Mutating a minibinder against an adhesin head GIN domain

The target is a putative auto-transporter adhesin head GIN domain-containing protein from Cytophagales.

Target sequence: MKMYSKILGITLLLAIWGSTTYAQNTETRNLSSFSRVSIGISGDVELREGSESSIKIQASGVDLNEIETEVLGDKLRIRWRRGYRNWRRRTNIKIWLTYKSLSEVGVSGSADVFAKSVIRGNDLYLRISGSGNFEGKIDVKNLKTRISGSGRLDISGSTNSQMIGISGSGSVRAFDLQSNSAEVRISGSGNARLSVKDALTAKISGSGSVRYKGNPPRIISKSSGSGSVRSVN

Starting minibinder: MPKIYKRIRISFKDVLDPSIIIKAVIDIVKDEGEWYALIIQEGANEPVEILKAKTKEDVKKKVYEKLKAYGDLGLTIEEEDLNN

Computed backbone of the complex, before any changes:
């Protein structure tokens, strides 16, 4: 008679299989040289300047082969493999990206991006589409920042000129970014906080706000709604 | 991919450069008893944002609330119902 002990063992194994615990896996990939990056996945991303281009990926709740890293021309794309459906799953992803130089960082979706080195260069373009965030210190001649959605850019350091575009309810927090000239355009309810020495142009459509530090002798502002442009020295 | 009940196609001008047109598709889907809006910007292979609500009408309300921000950017909206 082959009865009770085998049935009990099978029952215990089935109960364990209901666990939602996922194995954590780590992989490092060497990359072709790039100067632009687009981050189209969720998770935490650390950017660091180094002598080689590489990416370290740590993930649970997803297979590492579902995360593509492709350099085409000078642009690195970090994205889900075609056909992968991650829009409902809980994943835990952490990325360490080493770059040689950067001129563009794009965040689509919900990633949190942290620059751990000062980003230096001539032109820098920071872009958030969705609800993701960027935090970093920069030293560039010209900065362009854009948010379409509800995300946040936290920027410190220095630039000669900055252009800020916000469509939606997002925030640019750049009081600790020194700049000589600034242009700000907001459509929606977003907010920009900046420091400017020489010239400020601000245009608001909606209920957003521009708050600035400094005493620029040239200020041009236009608002077509309840928005405000205000000194907060 | 879950069944798409409604597709909303939008376009609007970039706030910094009005010669650039931004396009997105918003798919309203139901999955495991909950309603979602999948916001897919042109050129992306994943949603840039996902909204969730308990009813189809509530998730659609969340979509239209977000679209208000683009009203002064030449926003166009085209809806298509994909079920009976």
């Amino acid at each position: 008679m082959k009865m009770y002990s085998k049935i009990l063992g099978i029952t215990l194994l089935l109960a364990i299989w209901g666990s939602t615990t996922y194995a954590q896996n780590t992989e490092t990939r060497n990359l072709s040289s790039f100067s632009r990056v687009s981050i189209g996945i969720s998770g935490d991303v650390e950017l660091r300047e180094g002598s080689e281009s590489s990416i370290k990926i740590q993930a649970s709740g997803v297979d590492l082969n579902e995360i593509e890293t492709e350099v085409l021309g000078d642009k690195l794309r970090i994205r889900w493999r075609r056909g992968y459906r991650n829009w409902r799953r809980r994943t835990n992803i952490k990325i360490w990206l080493t770059y040689k130089s950067l001129s563009e960082v794009g965040v689509s979706g919900s990633a949190d991006v942290f620059a751990k080195s000062v980003i230096r260069g001539n032109d820098l373009y920071l872009r958030i589409s969705g609800s993701g965030n960027f935090e970093g210190k920069i030293d560039v001649k010209n900065l362009k920042t854009r948010i379409s959605g509800s995300g946040r850019l936290d920027i410190s350091g220095s630039t000669n000129s900055q252009m800020i575009g916000i469509s939606g309810s997002g925030s640019v927090r750049a009081f600790d970014l020194q700049s000589n000239s600034a242009e700000v355009r907001i459509s929606g309810s977003g907010n920009a906080r900046l420091s400017v020495k020489d010239a400020l142009t601000a245009k608001i459509s909606g209920s957003g706000s521009v708050r600035y530090k400094g005493n620029p002798p040239r200020i041009i502002s236009k608002s077509s709604g309840s928005g405000s442009v205000r000194s907060v020295n | 991919m879950p069944k798409i009940y409604k597709r909303i196609r939008i376009s609007f001008k970039d706030v910094l450069d009005p010669s650039i047109i931004i396009k997105a598709v918003i798919d309203i889907v139901k999955d495991e008893g909950e309603w979602y809006a999948l916001i897919i910007q042109e050129g992306a292979n994943e949603p840039v944002e996902i909204l969730k609500a308990k009813t189809k009408e509530d998730v659609k309300k969340k979509v239209y609330e977000k679209l208000k921000a683009y009203g002064d950017l030449g926003l166009t909206i085209e809806e298509e119902d994909l079920n009976n």

Nothing here is measured in the lab: both the structures and the effects on binding are computational predictions.

Round 1 makes Y36W in the binder's third strand, and predicted binding stays about level. Tyr36 rests against the target's Trp87 and Arg88 and hydrogen bonds to the arginine. Tryptophan keeps both neighbors without that bond, so the larger ring seems to offer no net benefit. The starting design remains the template for further mutations.

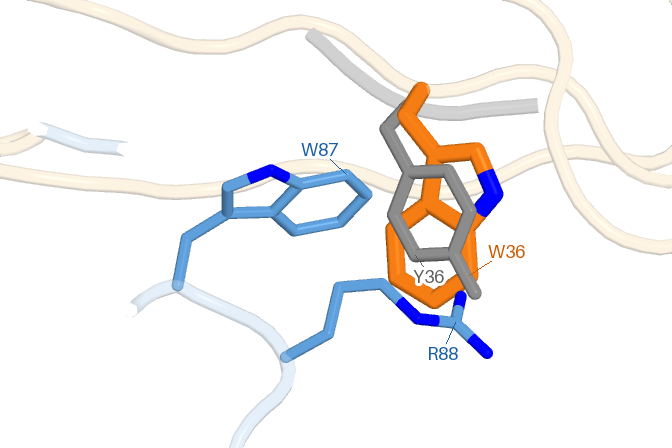
Y36W beside target Trp87 and Arg88, with the old side chain gray, the new one orange and target residues blue. Here and below, any dashes link polar atoms that lie close in one sampled model; the text goes by what most predictions agree on, which may be fewer bonds.

Round 2 tries the loop mutation D72H, which leaves the modelled interaction much as it was. Histidine still touches the target's Ser205 but gives up aspartate's hydrogen bond to it, suggesting that this bond is dispensable. The template keeps Asp72.

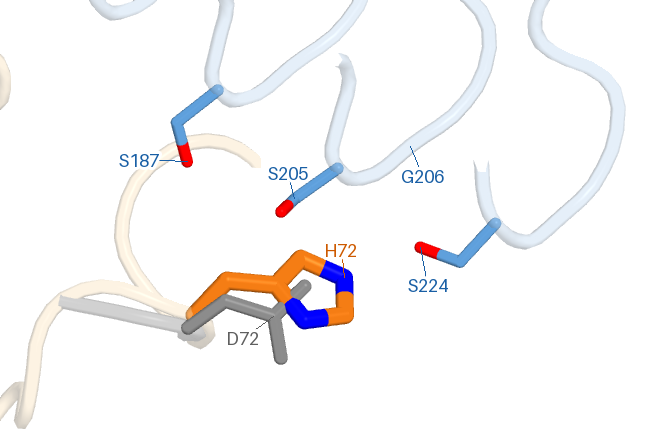
D72H with target Ser187, Ser205, Gly206 and Ser224.

In round 3, N45R, in another loop, is predicted to boost binding. Arginine preserves asparagine's hydrogen bond to the backbone of target Trp80, adds a salt bridge to target Glu68 and lies against target Arg79 and Arg82. Elsewhere, binder Glu49 gains a hydrogen bond to target Ser150. The new contacts apparently outweigh the cost of bringing positive charges together, and Arg45 enters the template.

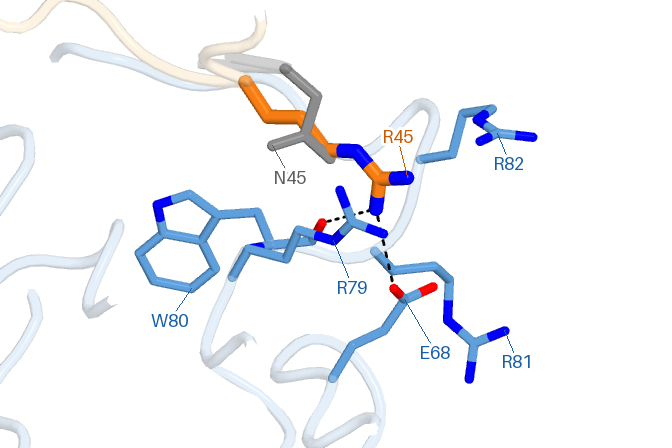
N45R among target Glu68, Arg79, Trp80 and Arg82.

Round 4 puts L38Y in the third strand and is computed to be unfavorable. Leucine sits against the target's Trp87, whereas tyrosine only grazes target Arg88. The binder's Pro2 and Tyr36 also lose touch with that tryptophan, and its Glu32 loses a salt bridge to the arginine. The bulkier ring probably disrupts the fit around the target loop, so Leu38 stays.

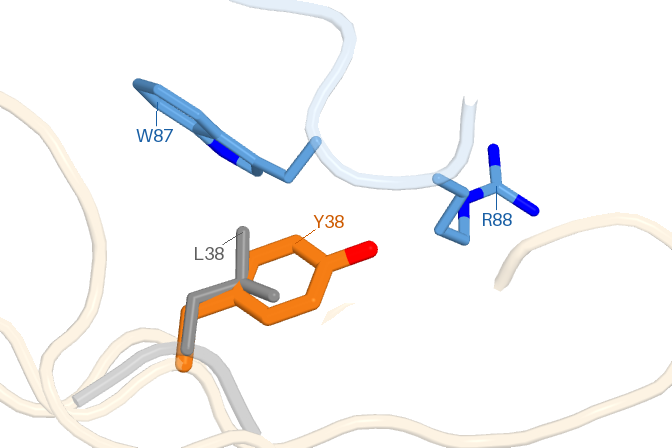
L38Y near the target's Trp87 and Arg88.

With P2E in round 5, predicted binding is essentially unchanged. Like proline, glutamate at the binder's N-terminal end leans on target Trp87, and it adds a hydrogen bond there and salt bridges to target Arg85 and Arg88. Binder Glu32 loses its own bridge to Arg88, however, which may offset the gain. The mutation is set aside.

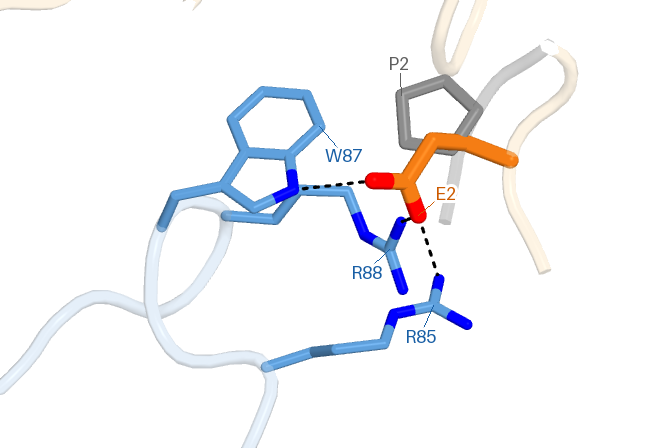
P2E alongside target Arg85, Trp87 and Arg88.

Round 6 introduces V15L in a binder loop, and the modelled interaction gets weaker. Leucine retains valine's contacts with target Gly165 and Arg185 and also reaches Ile166 and Ile186 on those strands. But binder Asp72 and Leu73 stop resting against target Ser205 and Ser187, so accommodating leucine may loosen the neighboring patch. Val15 is retained.

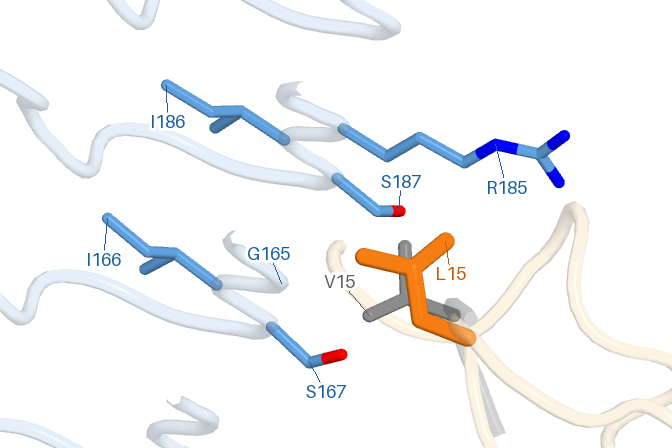
V15L facing target Gly165 to Ser167 and Arg185 to Ser187.

Round 7 combines Y36F, R45N, E46D and E49D, a set predicted to destabilize the complex. Binder Phe36 lacks the hydrogen bond to target Arg88, binder Asn45 the salt bridge to target Glu68, and binder Asp49 the hydrogen bond to target Ser150. New bonds from positions 45 and 46 to the backbone of target Tyr84 do not appear to compensate. No single mutation can be blamed, and none is kept.

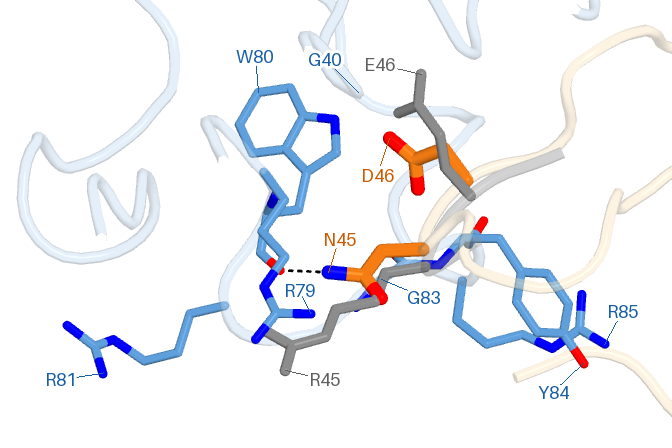
R45N and E46D with target Arg79, Trp80, Gly83 and Tyr84.

D31E, in the second strand, is computed to be about neutral in round 8. Aspartate touches target Trp87 and forms a salt bridge with target Arg88, while glutamate simply lies along the arginine. The contacts do not explain why those losses cost so little. The template is unchanged.

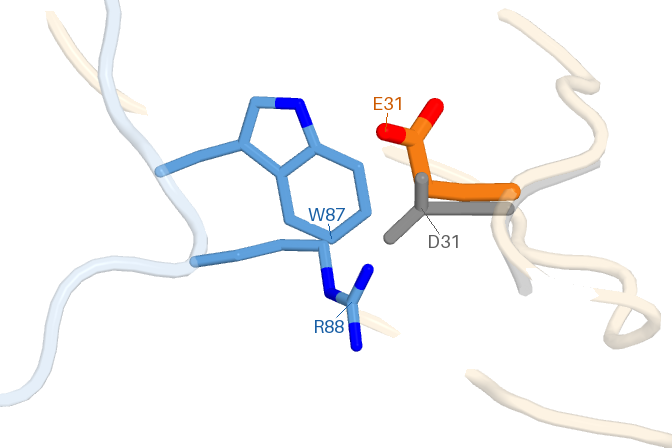
D31E next to target Trp87 and Arg88.

Round 9 tests V15T, which is predicted to diminish binding. Threonine still meets target Gly165 but trades target Arg185 for Ser167, and binder Leu16 also slips off that arginine. Since threonine has nearly the shape of valine, its polar hydroxyl is the likely problem. Valine remains.

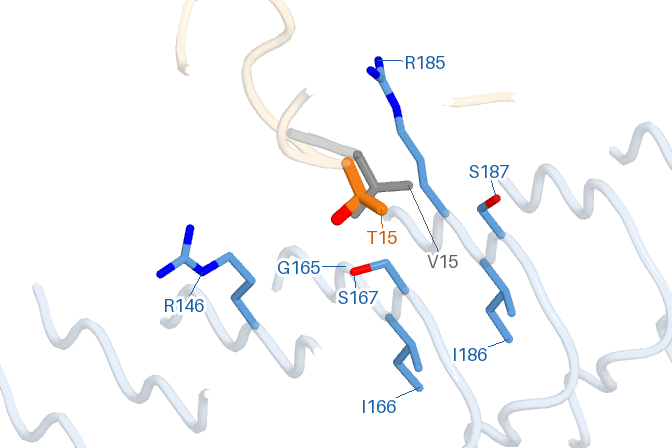
V15T with target Gly165, Ser167, Arg185 and their neighbors.

Round 10 tests V15I, which is predicted to stabilize the complex. Isoleucine holds valine's contacts and extends to target Ile186 and Ser187. The backbones of binder Ile15 and Leu16 now hydrogen bond to target Arg185, although some nearby packing is lost. Taken with leucine and threonine, this suggests that the site prefers a side chain that is both hydrophobic and branched at the beta carbon. Ile15 joins the template.

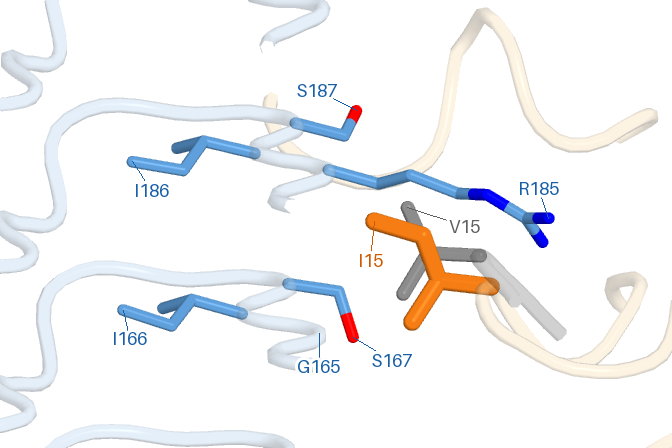
V15I against target Gly165, Arg185, Ile186 and Ser187.

Round 11 repeats P2E on the updated template, with no appreciable change in predicted binding. Glutamate maintains proline's contact with target Trp87 and adds a hydrogen bond, this time without salt bridges. That bond may only repay the cost of drawing a charged group away from water. Pro2 stays.

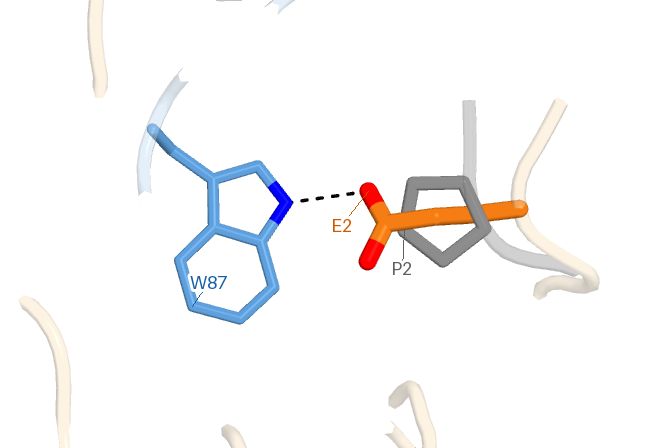
P2E beside the target's Trp87.

Round 12 brings M1I, I15L, L16F and V48A together, and the result is computed to be unfavorable. Binder Leu15 loses isoleucine's contacts with target Ile186 and Ser187, while binder Phe16 leaves target Lys144 and Gly165 for neighbors including Ile164 and Glu183. Binder Ala48 swaps contact with target Ser108 for backbone hydrogen bonding to Ser131, and binder Ile1 meets target Arg85 instead of Tyr84. Round 6 makes Leu15 a plausible contributor, but the effects cannot be separated. All are discarded.

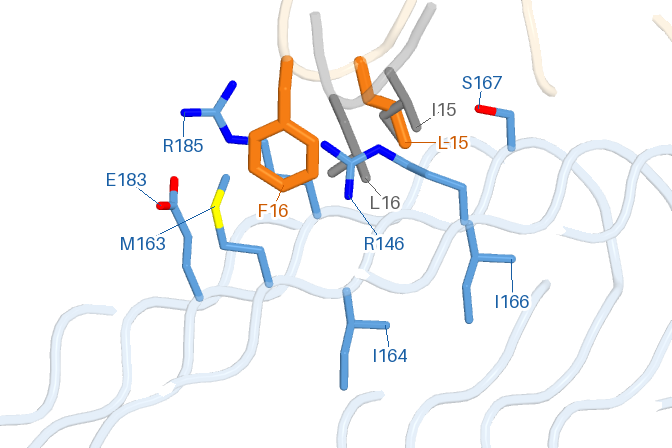
L16F and I15L among target Arg146, Met163, Ile164, Ile166, Glu183 and Arg185.

The loop mutation L73T in round 13 weakens the modelled interaction. Leucine sits against target Ser187, which the shorter threonine hardly reaches. Even opposite a polar serine, filling the space seems to matter more than offering a hydroxyl. The template keeps Leu73.

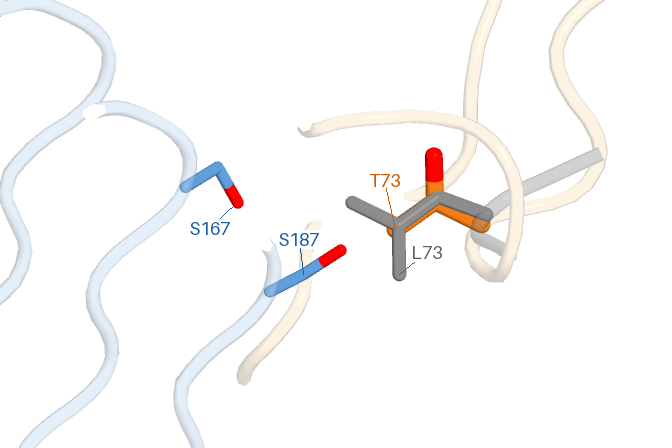
L73T near target Ser167 and Ser187.

Round 14 combines P2E, E46M, V48I and D72N, and is predicted to boost binding. Where binder Glu46 touched and hydrogen bonded to target Trp80, methionine nestles among target Trp80, Tyr84 and Trp87, a natural setting for a flexible nonpolar chain. In the binder's fourth strand, Ile48 keeps valine's contact with target Ser108 and spreads over Gly109, Ser129 and Gly130. Binder Glu2 adds a hydrogen bond to target Trp87 and a salt bridge to Arg88, while binder Asn72 touches target Ser205 without aspartate's hydrogen bond. Broader hydrophobic contact is a reasonable explanation, since P2E alone was neutral, but no mutation can take individual credit. All four enter the template.

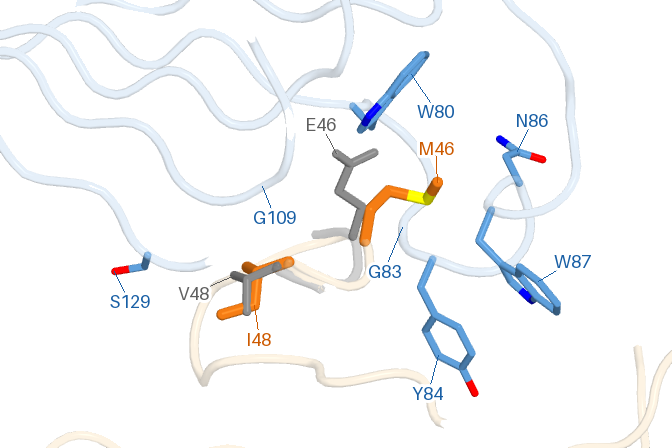
E46M and V48I with target Trp80, Tyr84, Trp87, Gly109 and Ser129.

In round 15, N72L is predicted to destabilize the complex. Leucine leaves asparagine's place against target Ser205 and only brushes target Ser167. Binder Tyr70 gains contacts, but hydrogen bonds from binder Glu49 to target Ser150 and from binder Ala69 to target Ser187 disappear. A nonpolar residue here may nudge the binder into a poorer position. Asn72 stays.

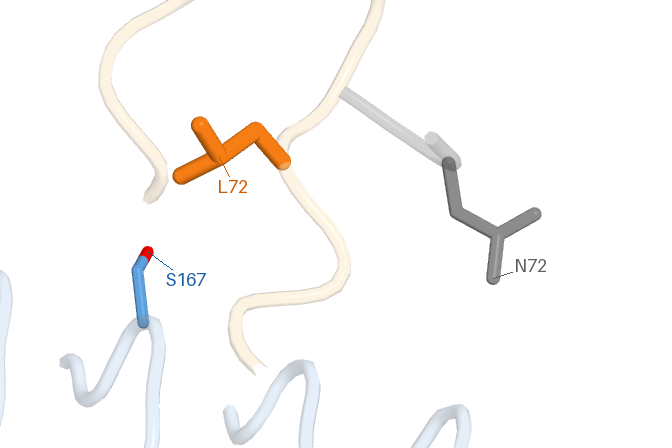
N72L near target Ser167, with the old binder laid onto the new pose.

The best design is the template from round 14, carrying P2E, V15I, N45R, E46M, V48I and D72N. Its modelled interaction is far stronger than that of the starting design, and its interface is predicted with confidence.

Final minibinder: MEKIYKRIRISFKDILDPSIIIKAVIDIVKDEGEWYALIIQEGARMPIEILKAKTKEDVKKKVYEKLKAYGNLGLTIEEEDLNN

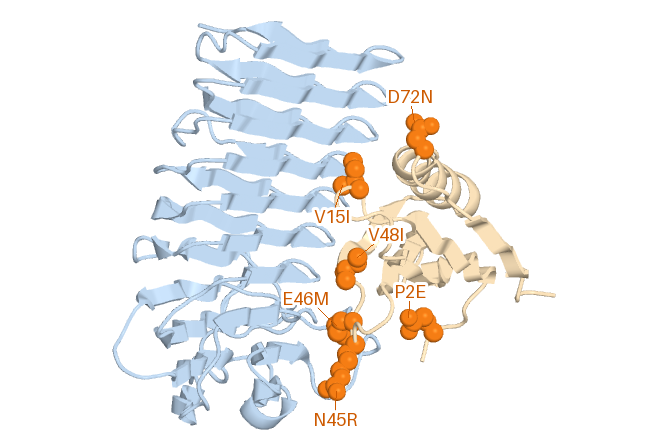
The whole final complex, with the target pale blue, the binder pale orange and side chains that differ from the start as orange spheres.

The predictions favor a binder that covers the target's Trp80, Tyr84 and Trp87 with largely nonpolar side chains, here Val29, Tyr36, Leu38, Ile40, Met46, Pro47 and Ile50. Beside that patch, they favor arginine at binder position 45, long enough to reach target Glu68. Along the target's serine- and glycine-rich strands, they favor isoleucine at binder position 15 and leucine at 73, with binder Leu16 and Ile48 extending the hydrophobic cover and Glu49 bonding to target Ser150. Binder position 72 accepts several polar residues.

The binder changes to avoid, according to the same predictions, are tyrosine at 38, leucine or threonine at 15, threonine at 73 and leucine at 72. Extra salt bridges around target Arg88 bring no clear predicted gain alone, and any new contact needs weighing against those it displaces elsewhere.